The target is a phage tail protein from Rhodobacterales, possibly a single domain of it: MPYATFTPPVAPSPGTTITPLVALNETTFGDGYAQASPRGINALRRKVSLSWDALTFEQAKAIEGFFIAQAGYKPFMWTVRGDSAPTKWVCRTWSRTDAAPAGVRATFDEWFGNAG

The starting design is a 64-residue minibinder: SNDFITFLEQQIETLKELRKEKLSKKDRRKAKRIKRRFLAVVLKYPNEDYEEVVKELRREIKAL

Predicted complex (target, then binder):
């Protein structure tokens, strides 16, 4: 089955934090050479902290509803700002503000499992 | 680019819809503060291609 695509009604607020977790395939030789080229598709991994601020209730419900449907483990396609193509992500944690105006916070971890 | 214009237009539409939620004066101030902080980030990197959308966004923030 193809992966679901995350298409929020509003893009995340500016100030998104992208933390690269570069799992370099470093081969240690006597010269200290570090090999950054991929040894598999999971050599590069990013963690993205996202916020949506000052949303309508319906927008916040839609965003959270997608995360609930993915149940914290189902990967989904999404294009982080700056990328030219979508990649796969898992959202294990999120929160929705139970106040007006509504807001959502989420953390996406890049995922390298089987392609759909 | 086109994606950034879409993002700004989404913010404008969100502000118009927020007015319909009949926010308290306190909650409107909170929403304005949040959107103004966002606008401040956008204005640090001005781009003539987005000038009209940014102007509309500023107006909608003020009107909330």
């Amino acid at each position: 089955m193809p992966y679901a695509t995350f298409t929020p009604p509003v893009a995340p607020s500016p100030g998104t934090t992208i933390t690269p977790l570069v799992a370099l395939n470093e081969t240690t030789f006597g010269d200290g050479y570090a090999q950054a080229s991929p040894r598999g598709i999971n050599a590069l991994r990013r963690k993205v902290s996202l916020s949506w601020d000052a949303l309508t209730f319906e927008q916040a419900k839609a965003i959270e509803g997608f995360f609930i449907a993915q149940a914290g483990y189902k990967p989904f396609m999404w294009t982080v700002r700056g990328d030219s193509a979508p990649t796969k992500w898992v959202c294990r944690t999120w929160s929705r503000t139970d106040a007006a105006p509504a807001g959502v916070r989420a953390t996406f971890d890049e995922w390298f499992g089987n392609a759909g | 680019s086109n994606d950034f214009i879409t993002f700004l237009e989404q913010q404008i539409e969100t502000l118009k819809e927020l007015r319909k939620e009949k926010l308290s004066k306190k909650d409107r101030r909170k929403a304005k503060r949040i959107k103004r902080r966002f606008l401040a980030v956008v204005l640090k990197y001005p781009n003539e291609d987005y000038e009209e959308v940014v102007k509309e966004l500023r107006r909608e923030i003020k009107a909330l």

The site on the target comprises the loop from P9 to P14, the strand from D53 to L55, the adjoining T56 and helical F57 to Q59, and loops carrying R81 to D83, A100 and P101. The binder meets it with two helices.

All structures and outcomes here are computed, so each verdict reflects a predicted interface score and no measured affinity. Each mutant is made from, and compared with, the best design so far, called the baseline. Residues belong to the binder unless marked as the target's.

What happens with Q11->M, L18->M and E21->R? In the first helix, Q11 grazes target V10 and A11, L18 and E21 rest on target T56, and E21 hydrogen-bonds to the backbone of target F57.

Result: The mutant is far inferior by the score. It cannot be placed reliably on the target, and no single change can be blamed.

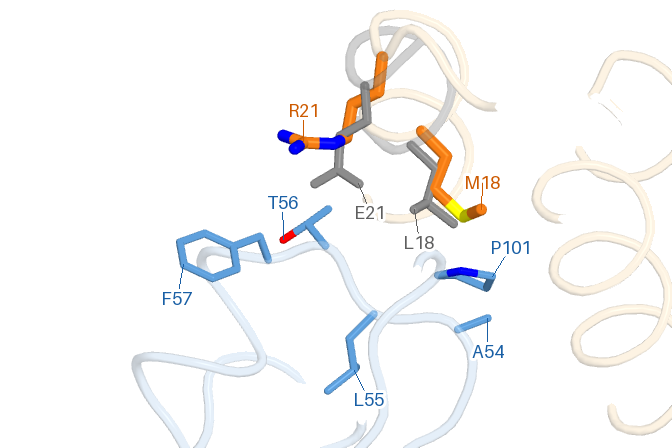
L18->M and E21->R are overlaid on the baseline pose near target A54 to F57 and P101, with old side chains gray, new ones orange and target residues blue. These views use one predicted model apiece and draw its polar contacts as dashes; the text goes by what most predictions agree on, which may be fewer bonds.

What does L18->F do alone? The leucine contacts only target T56.

Result: Far superior by the score, this mutant becomes the baseline. F18 reaches target A54, L55, T56 and P101, while F38 gains contact with target D53. The broad ring probably fills the space between strand and loop better than leucine does.

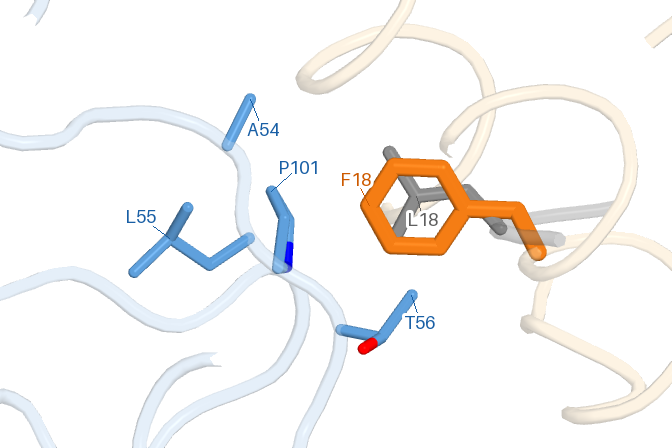
L18->F is shown with target A54, L55, T56 and P101.

How do F7->I, L23->V and K30->T fare? F7 in the first helix lies against target S13 and P14, loop residue L23 brushes target A100, and K30 in the second helix meets target P101.

Result: The combination is far inferior by the score. I7 contacts target A11 instead, V23 has no lasting contact, and T30 keeps target P101. F18 loses target A54 and L55, which suggests that the first helix shifts, perhaps for want of the F7 ring.

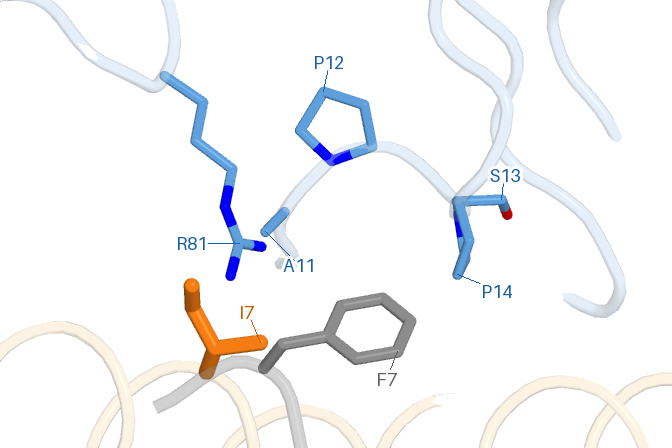
F7->I is shown with target A11 to P14 and R81.

What follows from E17->P, F38->K and V41->I? E17 in the first helix skims target T56. In the second, F38 covers target S13, P14 and D53, and V41 touches target P14.

Result: This mutant is far inferior by the score and has no dependable pose. Proline may disrupt the helix, and lysine may suit the surface around target P14 poorly, but their effects are not separated.

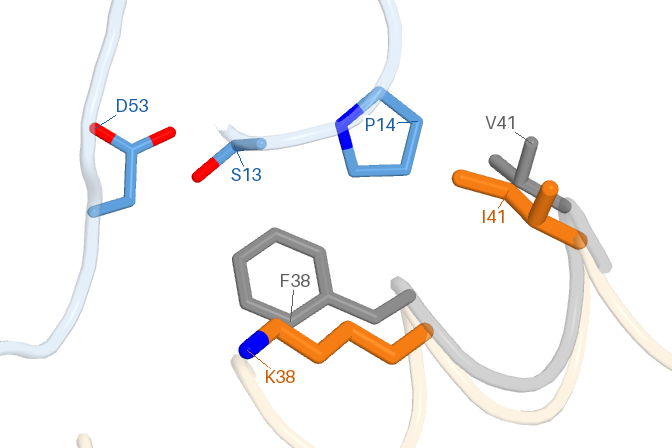
F38->K and V41->I are overlaid on the baseline pose near target S13, P14 and D53.

What about D27->E, F38->H and N47->D? D27 in the second helix touches target A100, F38 covers target S13, P14 and D53, and loop residue N47 has no stable contact.

Result: The mutant is superior by the score, and all three changes carry forward. H38 keeps the old ring's contacts and adds a hydrogen bond to target S13, while E27 stays on target A100 and D47 remains free. A polar ring plausibly suits this partly polar patch, though its contribution is not isolated.

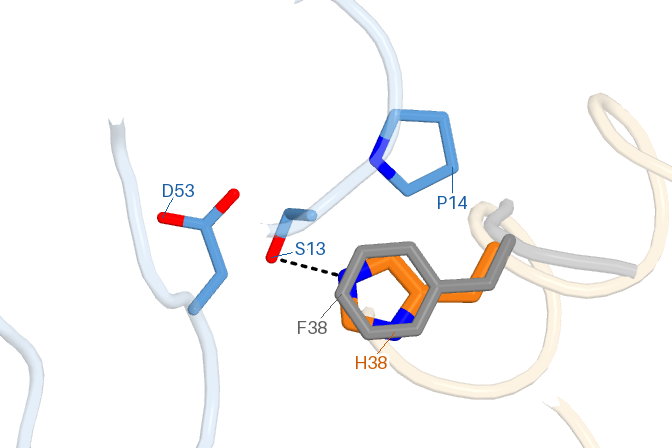
F38->H is shown with target S13, P14 and D53.

How does the design respond to N2->D, F18->W and A31->Q? N2 in the opening loop has no regular partner, F18 spans target A54 to T56 and P101, and A31 in the second helix also meets target P101.

Result: It is far inferior by the score, with no trustworthy pose. Two larger side chains may crowd the space around target P101.

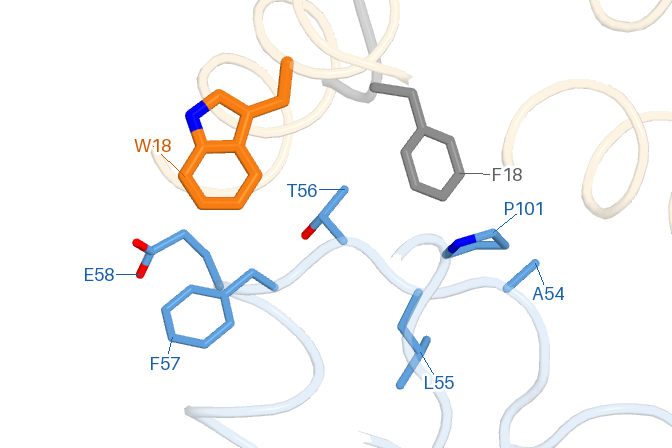
F18->W is overlaid on the baseline pose near target A54 to E58 and P101.

What do E27->N, I34->V and K35->Q do in the second helix? E27 touches target A100, I34 sits on target D53 and A54, and K35 hydrogen-bonds to the backbone of target A54.

Result: The score is about level, so the baseline stays. N27 adds a hydrogen bond to the backbone of target A100, V34 keeps its partners, and Q35 only grazes target A54. F4 and F7 gain contacts while T14 and E21 lose some, so the effects may cancel.

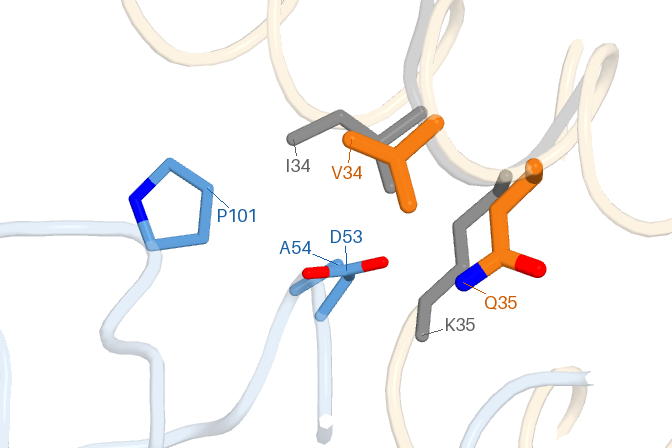
I34->V and K35->Q are shown with target D53, A54 and P101.

What is the effect of Q11->R? The glutamine only brushes target V10.

Result: By the score, the mutant is inferior. R11 gains a hydrogen bond to the backbone of target A11, but F4 loses target R81. The long, charged side chain may disturb nearby packing at a cost that the new bond does not repay.

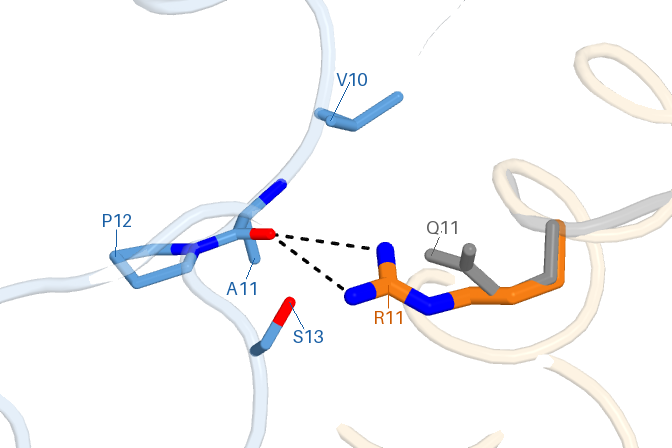
Q11->R is shown with target V10 to S13.

What comes of N2->D, F4->Y and Q10->L? N2 has no lasting contact. In the first helix, F4 leans on target R81, and Q10 contacts target V10 and hydrogen-bonds to the backbone of target A11.

Result: The mutant is far inferior by the score and lacks a reliable pose. Leucine cannot make the glutamine's hydrogen bond, a plausible cause, although the other changes may contribute.

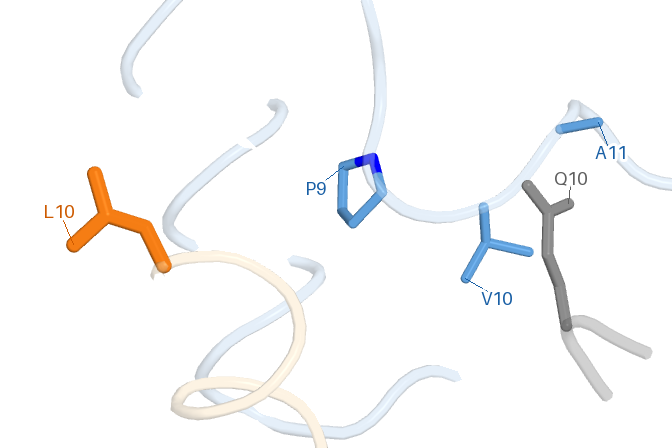
Q10->L is overlaid on the baseline pose near target P9, V10 and A11.

How do F4->W, F18->M and E27->Y compare with the baseline? F4 meets target R81, F18 spans target A54 to T56 and P101, and E27 touches target A100.

Result: They score about the same and are not kept. W4 retains target R81, M18 holds only target A54 and L55, and Y27 covers target A100 and P101. The tyrosine may make up for packing lost at position 18.

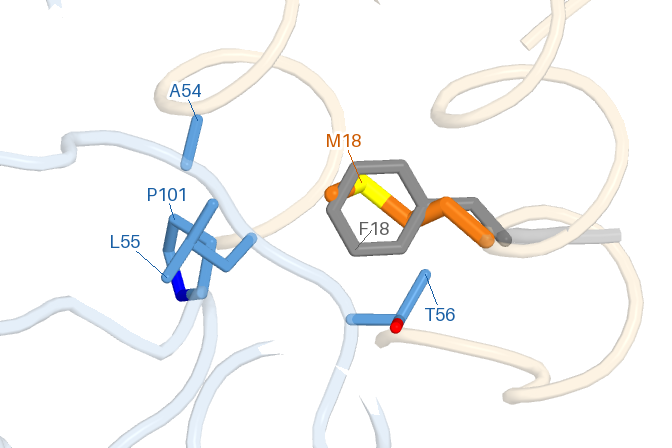
F18->M is shown with target A54, L55, T56 and P101.

What happens with N2->I, E17->D and L39->I? Neither N2 nor L39, in the second helix, contacts the target consistently, and E17 skims target T56.

Result: This mutant is superior by the score and becomes the baseline. I2 rests on target A11, its backbone hydrogen-bonds to target R81, and F4 gains target P14. D17 still skims target T56 and I39 remains free, so anchoring of the opening loop is the likeliest explanation, though untested alone.

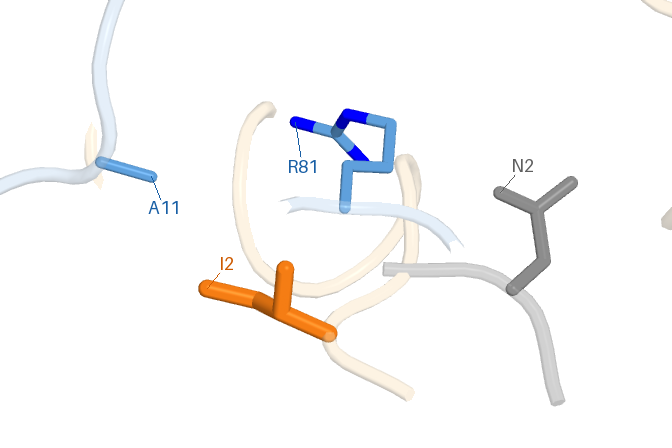
N2->I is shown with target A11 and R81, with the two binders overlaid.

What about D3->E, D17->M and K35->I? Loop residue D3 grazes target R81, D17 skims target T56, and K35 hydrogen-bonds to the backbone of target D53 and A54.

Result: With the score essentially unchanged, the baseline stands. E3 settles against target R81, M17 against target T56 and Q59, and I35 against target A54. This packing may offset the loss of the lysine's bonds and of F4's contact with target P14.

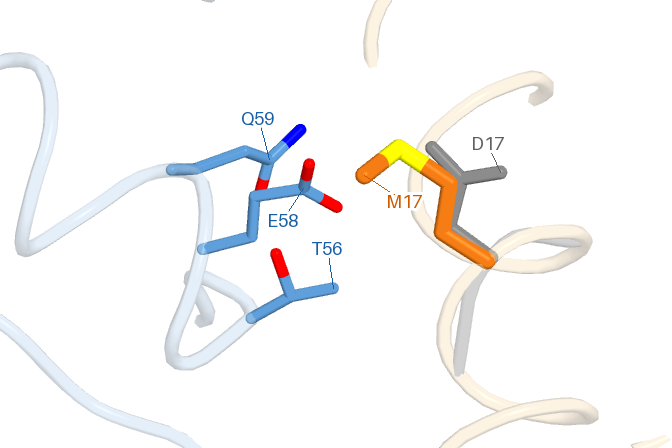
D17->M is shown with target T56, E58 and Q59.

What if D3->E and K35->I come with V42->I instead? D3 grazes target R81, K35 bonds to the target strand, and V42 in the second helix brushes target P14.

Result: The mutant is comparable by the score and is not adopted. E3 contacts target R81, I35 meets target A54, and both I42 and H38 reach target P14. Again, packing seems to substitute for hydrogen bonds without net gain.

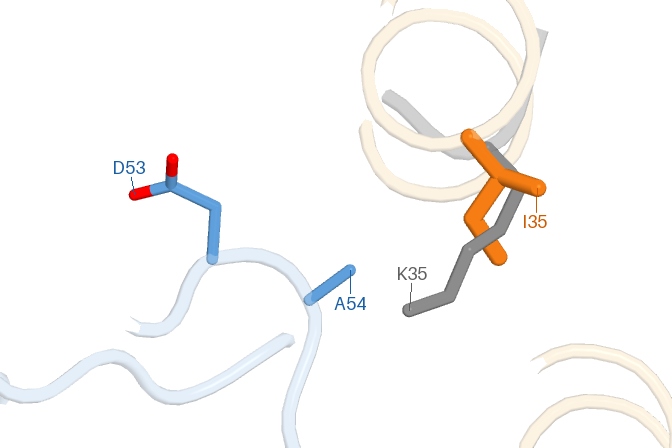
K35->I is shown with target D53 and A54.

How do D3->S, T14->S and V42->M fare? D3 and V42 lightly touch target R81 and P14, respectively. T14 in the first helix both presses against and hydrogen-bonds to target Q59.

Result: Together they are far inferior by the score. S3 has no stable contact, S14 makes only glancing ones, F4 loses target P14 and R81, and F7 loses target S13. Gains include M42 on target P14 and a D17 hydrogen bond to target Q59, but looser seating of the first helix probably outweighs them.

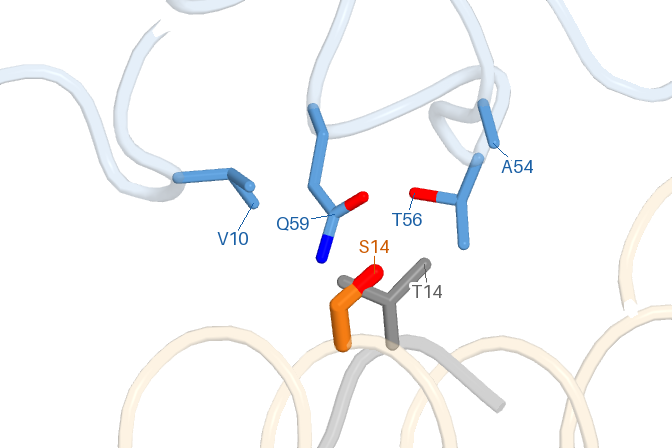
T14->S is shown with target V10, A54, T56 and Q59.

What follows from I2->Y, E21->N and A31->I? I2 engages target A11 and R81, E21 engages target T56 and the F57 backbone, and A31 touches target P101.

Result: The score is about even, and the baseline remains. Y2 keeps the backbone bond and lies against target A11 and R81, I31 retains target P101, and D47 forms a salt bridge with target R81. N21 loses contact, possibly cancelling the gains.

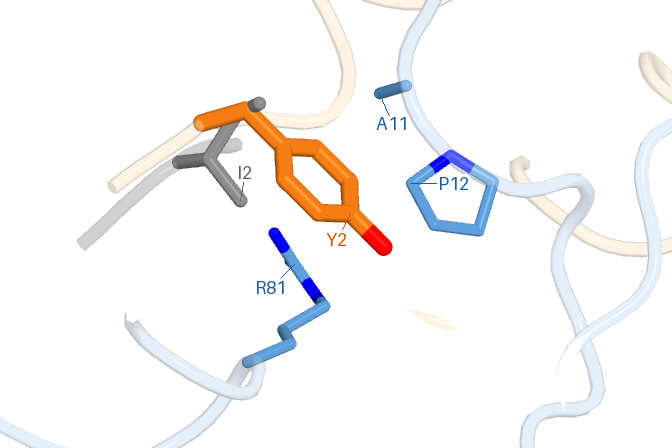
I2->Y is shown with target A11, P12 and R81.

What does D3->E do by itself? The aspartate just reaches target R81.

Result: It is roughly equivalent by the score and is not kept. The longer E3 lies against target R81, but this peripheral contact appears to add little.

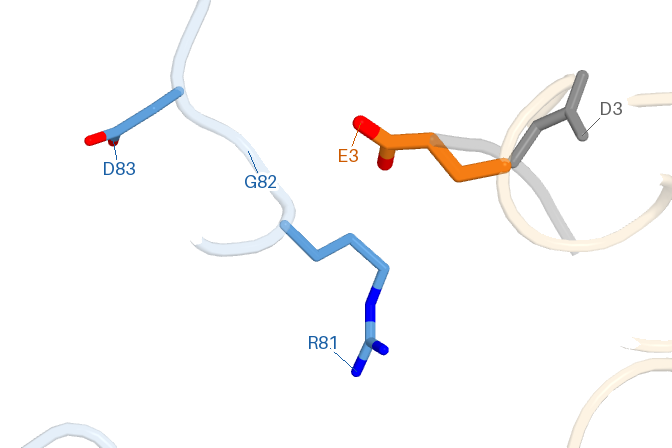
D3->E is shown with target R81, G82 and D83.

What is the effect of Q10->N? The glutamine rests on target V10 and hydrogen-bonds to the backbone of target A11.

Result: The shorter amide is inferior by the score. N10 keeps both interactions and F7 gains target P12, so the contacts do not explain the decline.

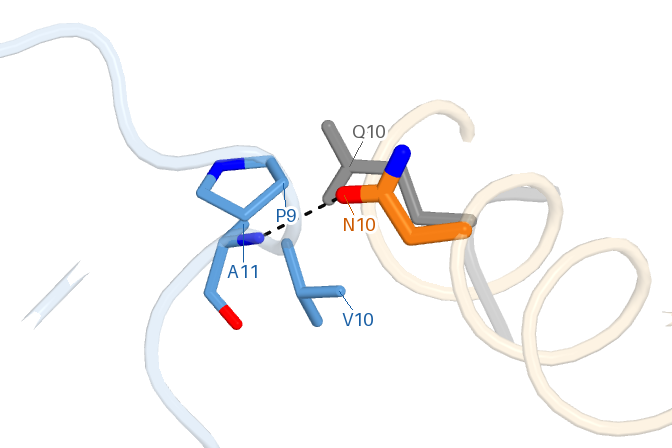
Q10->N is shown with target P9, V10 and A11.

What comes of D17->N, F18->K and V42->L? D17 and V42 brush target T56 and P14, respectively, while F18 spans target A54 to T56 and P101.

Result: Far inferior by the score, the mutant has no convincing pose. Placing a charge in the largely nonpolar space around position 18 is the likeliest cause, though it is not isolated.

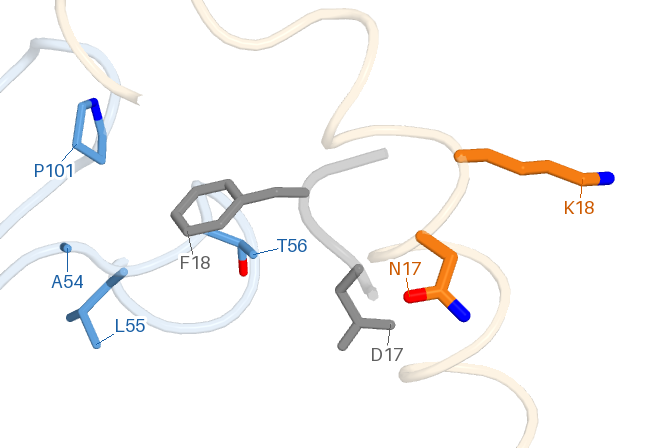
F18->K and D17->N are overlaid on the baseline pose near target A54 to T56 and P101.

How does the design respond to T14->F, L23->R and K35->V? T14 bonds to target Q59, L23 grazes target A100, and K35 bonds to the backbone of target D53 and A54.

Result: It is about level by the score, and the baseline holds. F14 occupies target A54 to T56 and P101, while F18 gives up target A54 to T56 and joins R23 on target A100. V35 has no lasting contact. One ring apparently takes over the other's role.

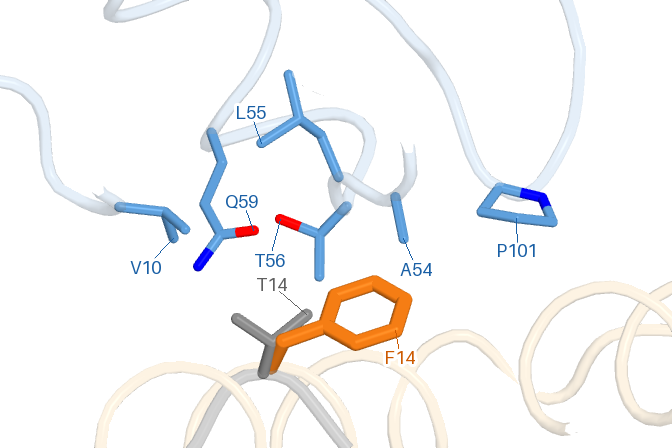
T14->F is shown with target V10, A54 to T56, Q59 and P101.

The best design overall is the remaining baseline: SIDFITFLEQQIETLKDFRKEKLSKKERRKAKRIKRRHIAVVLKYPDEDYEEVVKELRREIKAL

It carries N2->I, E17->D, L18->F, D27->E, F38->H, L39->I and N47->D. It is far superior to the start by the score, and its predicted interface is confident.

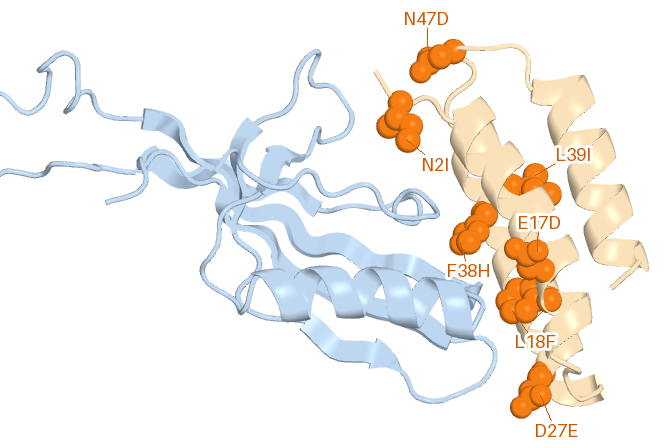
The final complex is shown with the target pale blue, the binder pale orange and side chains that differ from the start as orange spheres.

Against this target, the predictions most clearly favor a hydrophobic side chain between target A54 to T56 and P101. Phenylalanine at position 18 is the only improvement traced to a single change, though methionine is tolerated alongside other changes. Elsewhere in the first helix, they favor glutamine at 10 for the backbone of target A11 and, on the evidence of combined changes, an aromatic ring at 7 by target S13 and P14 and threonine at 14 by target Q59. Combined changes also support histidine at 38 by target S13 and a hydrophobic residue at 2 by target A11. Positions 27 and 35 accept varied side chains.

The predictions disfavor arginine at 11 and asparagine at 10, each tested alone. With less certainty, they argue against lysine or tryptophan at 18, lysine at 38, isoleucine at 7, leucine at 10, serine at 14 and proline within the first helix. Extra contacts at the edge of the site do not necessarily improve predicted binding.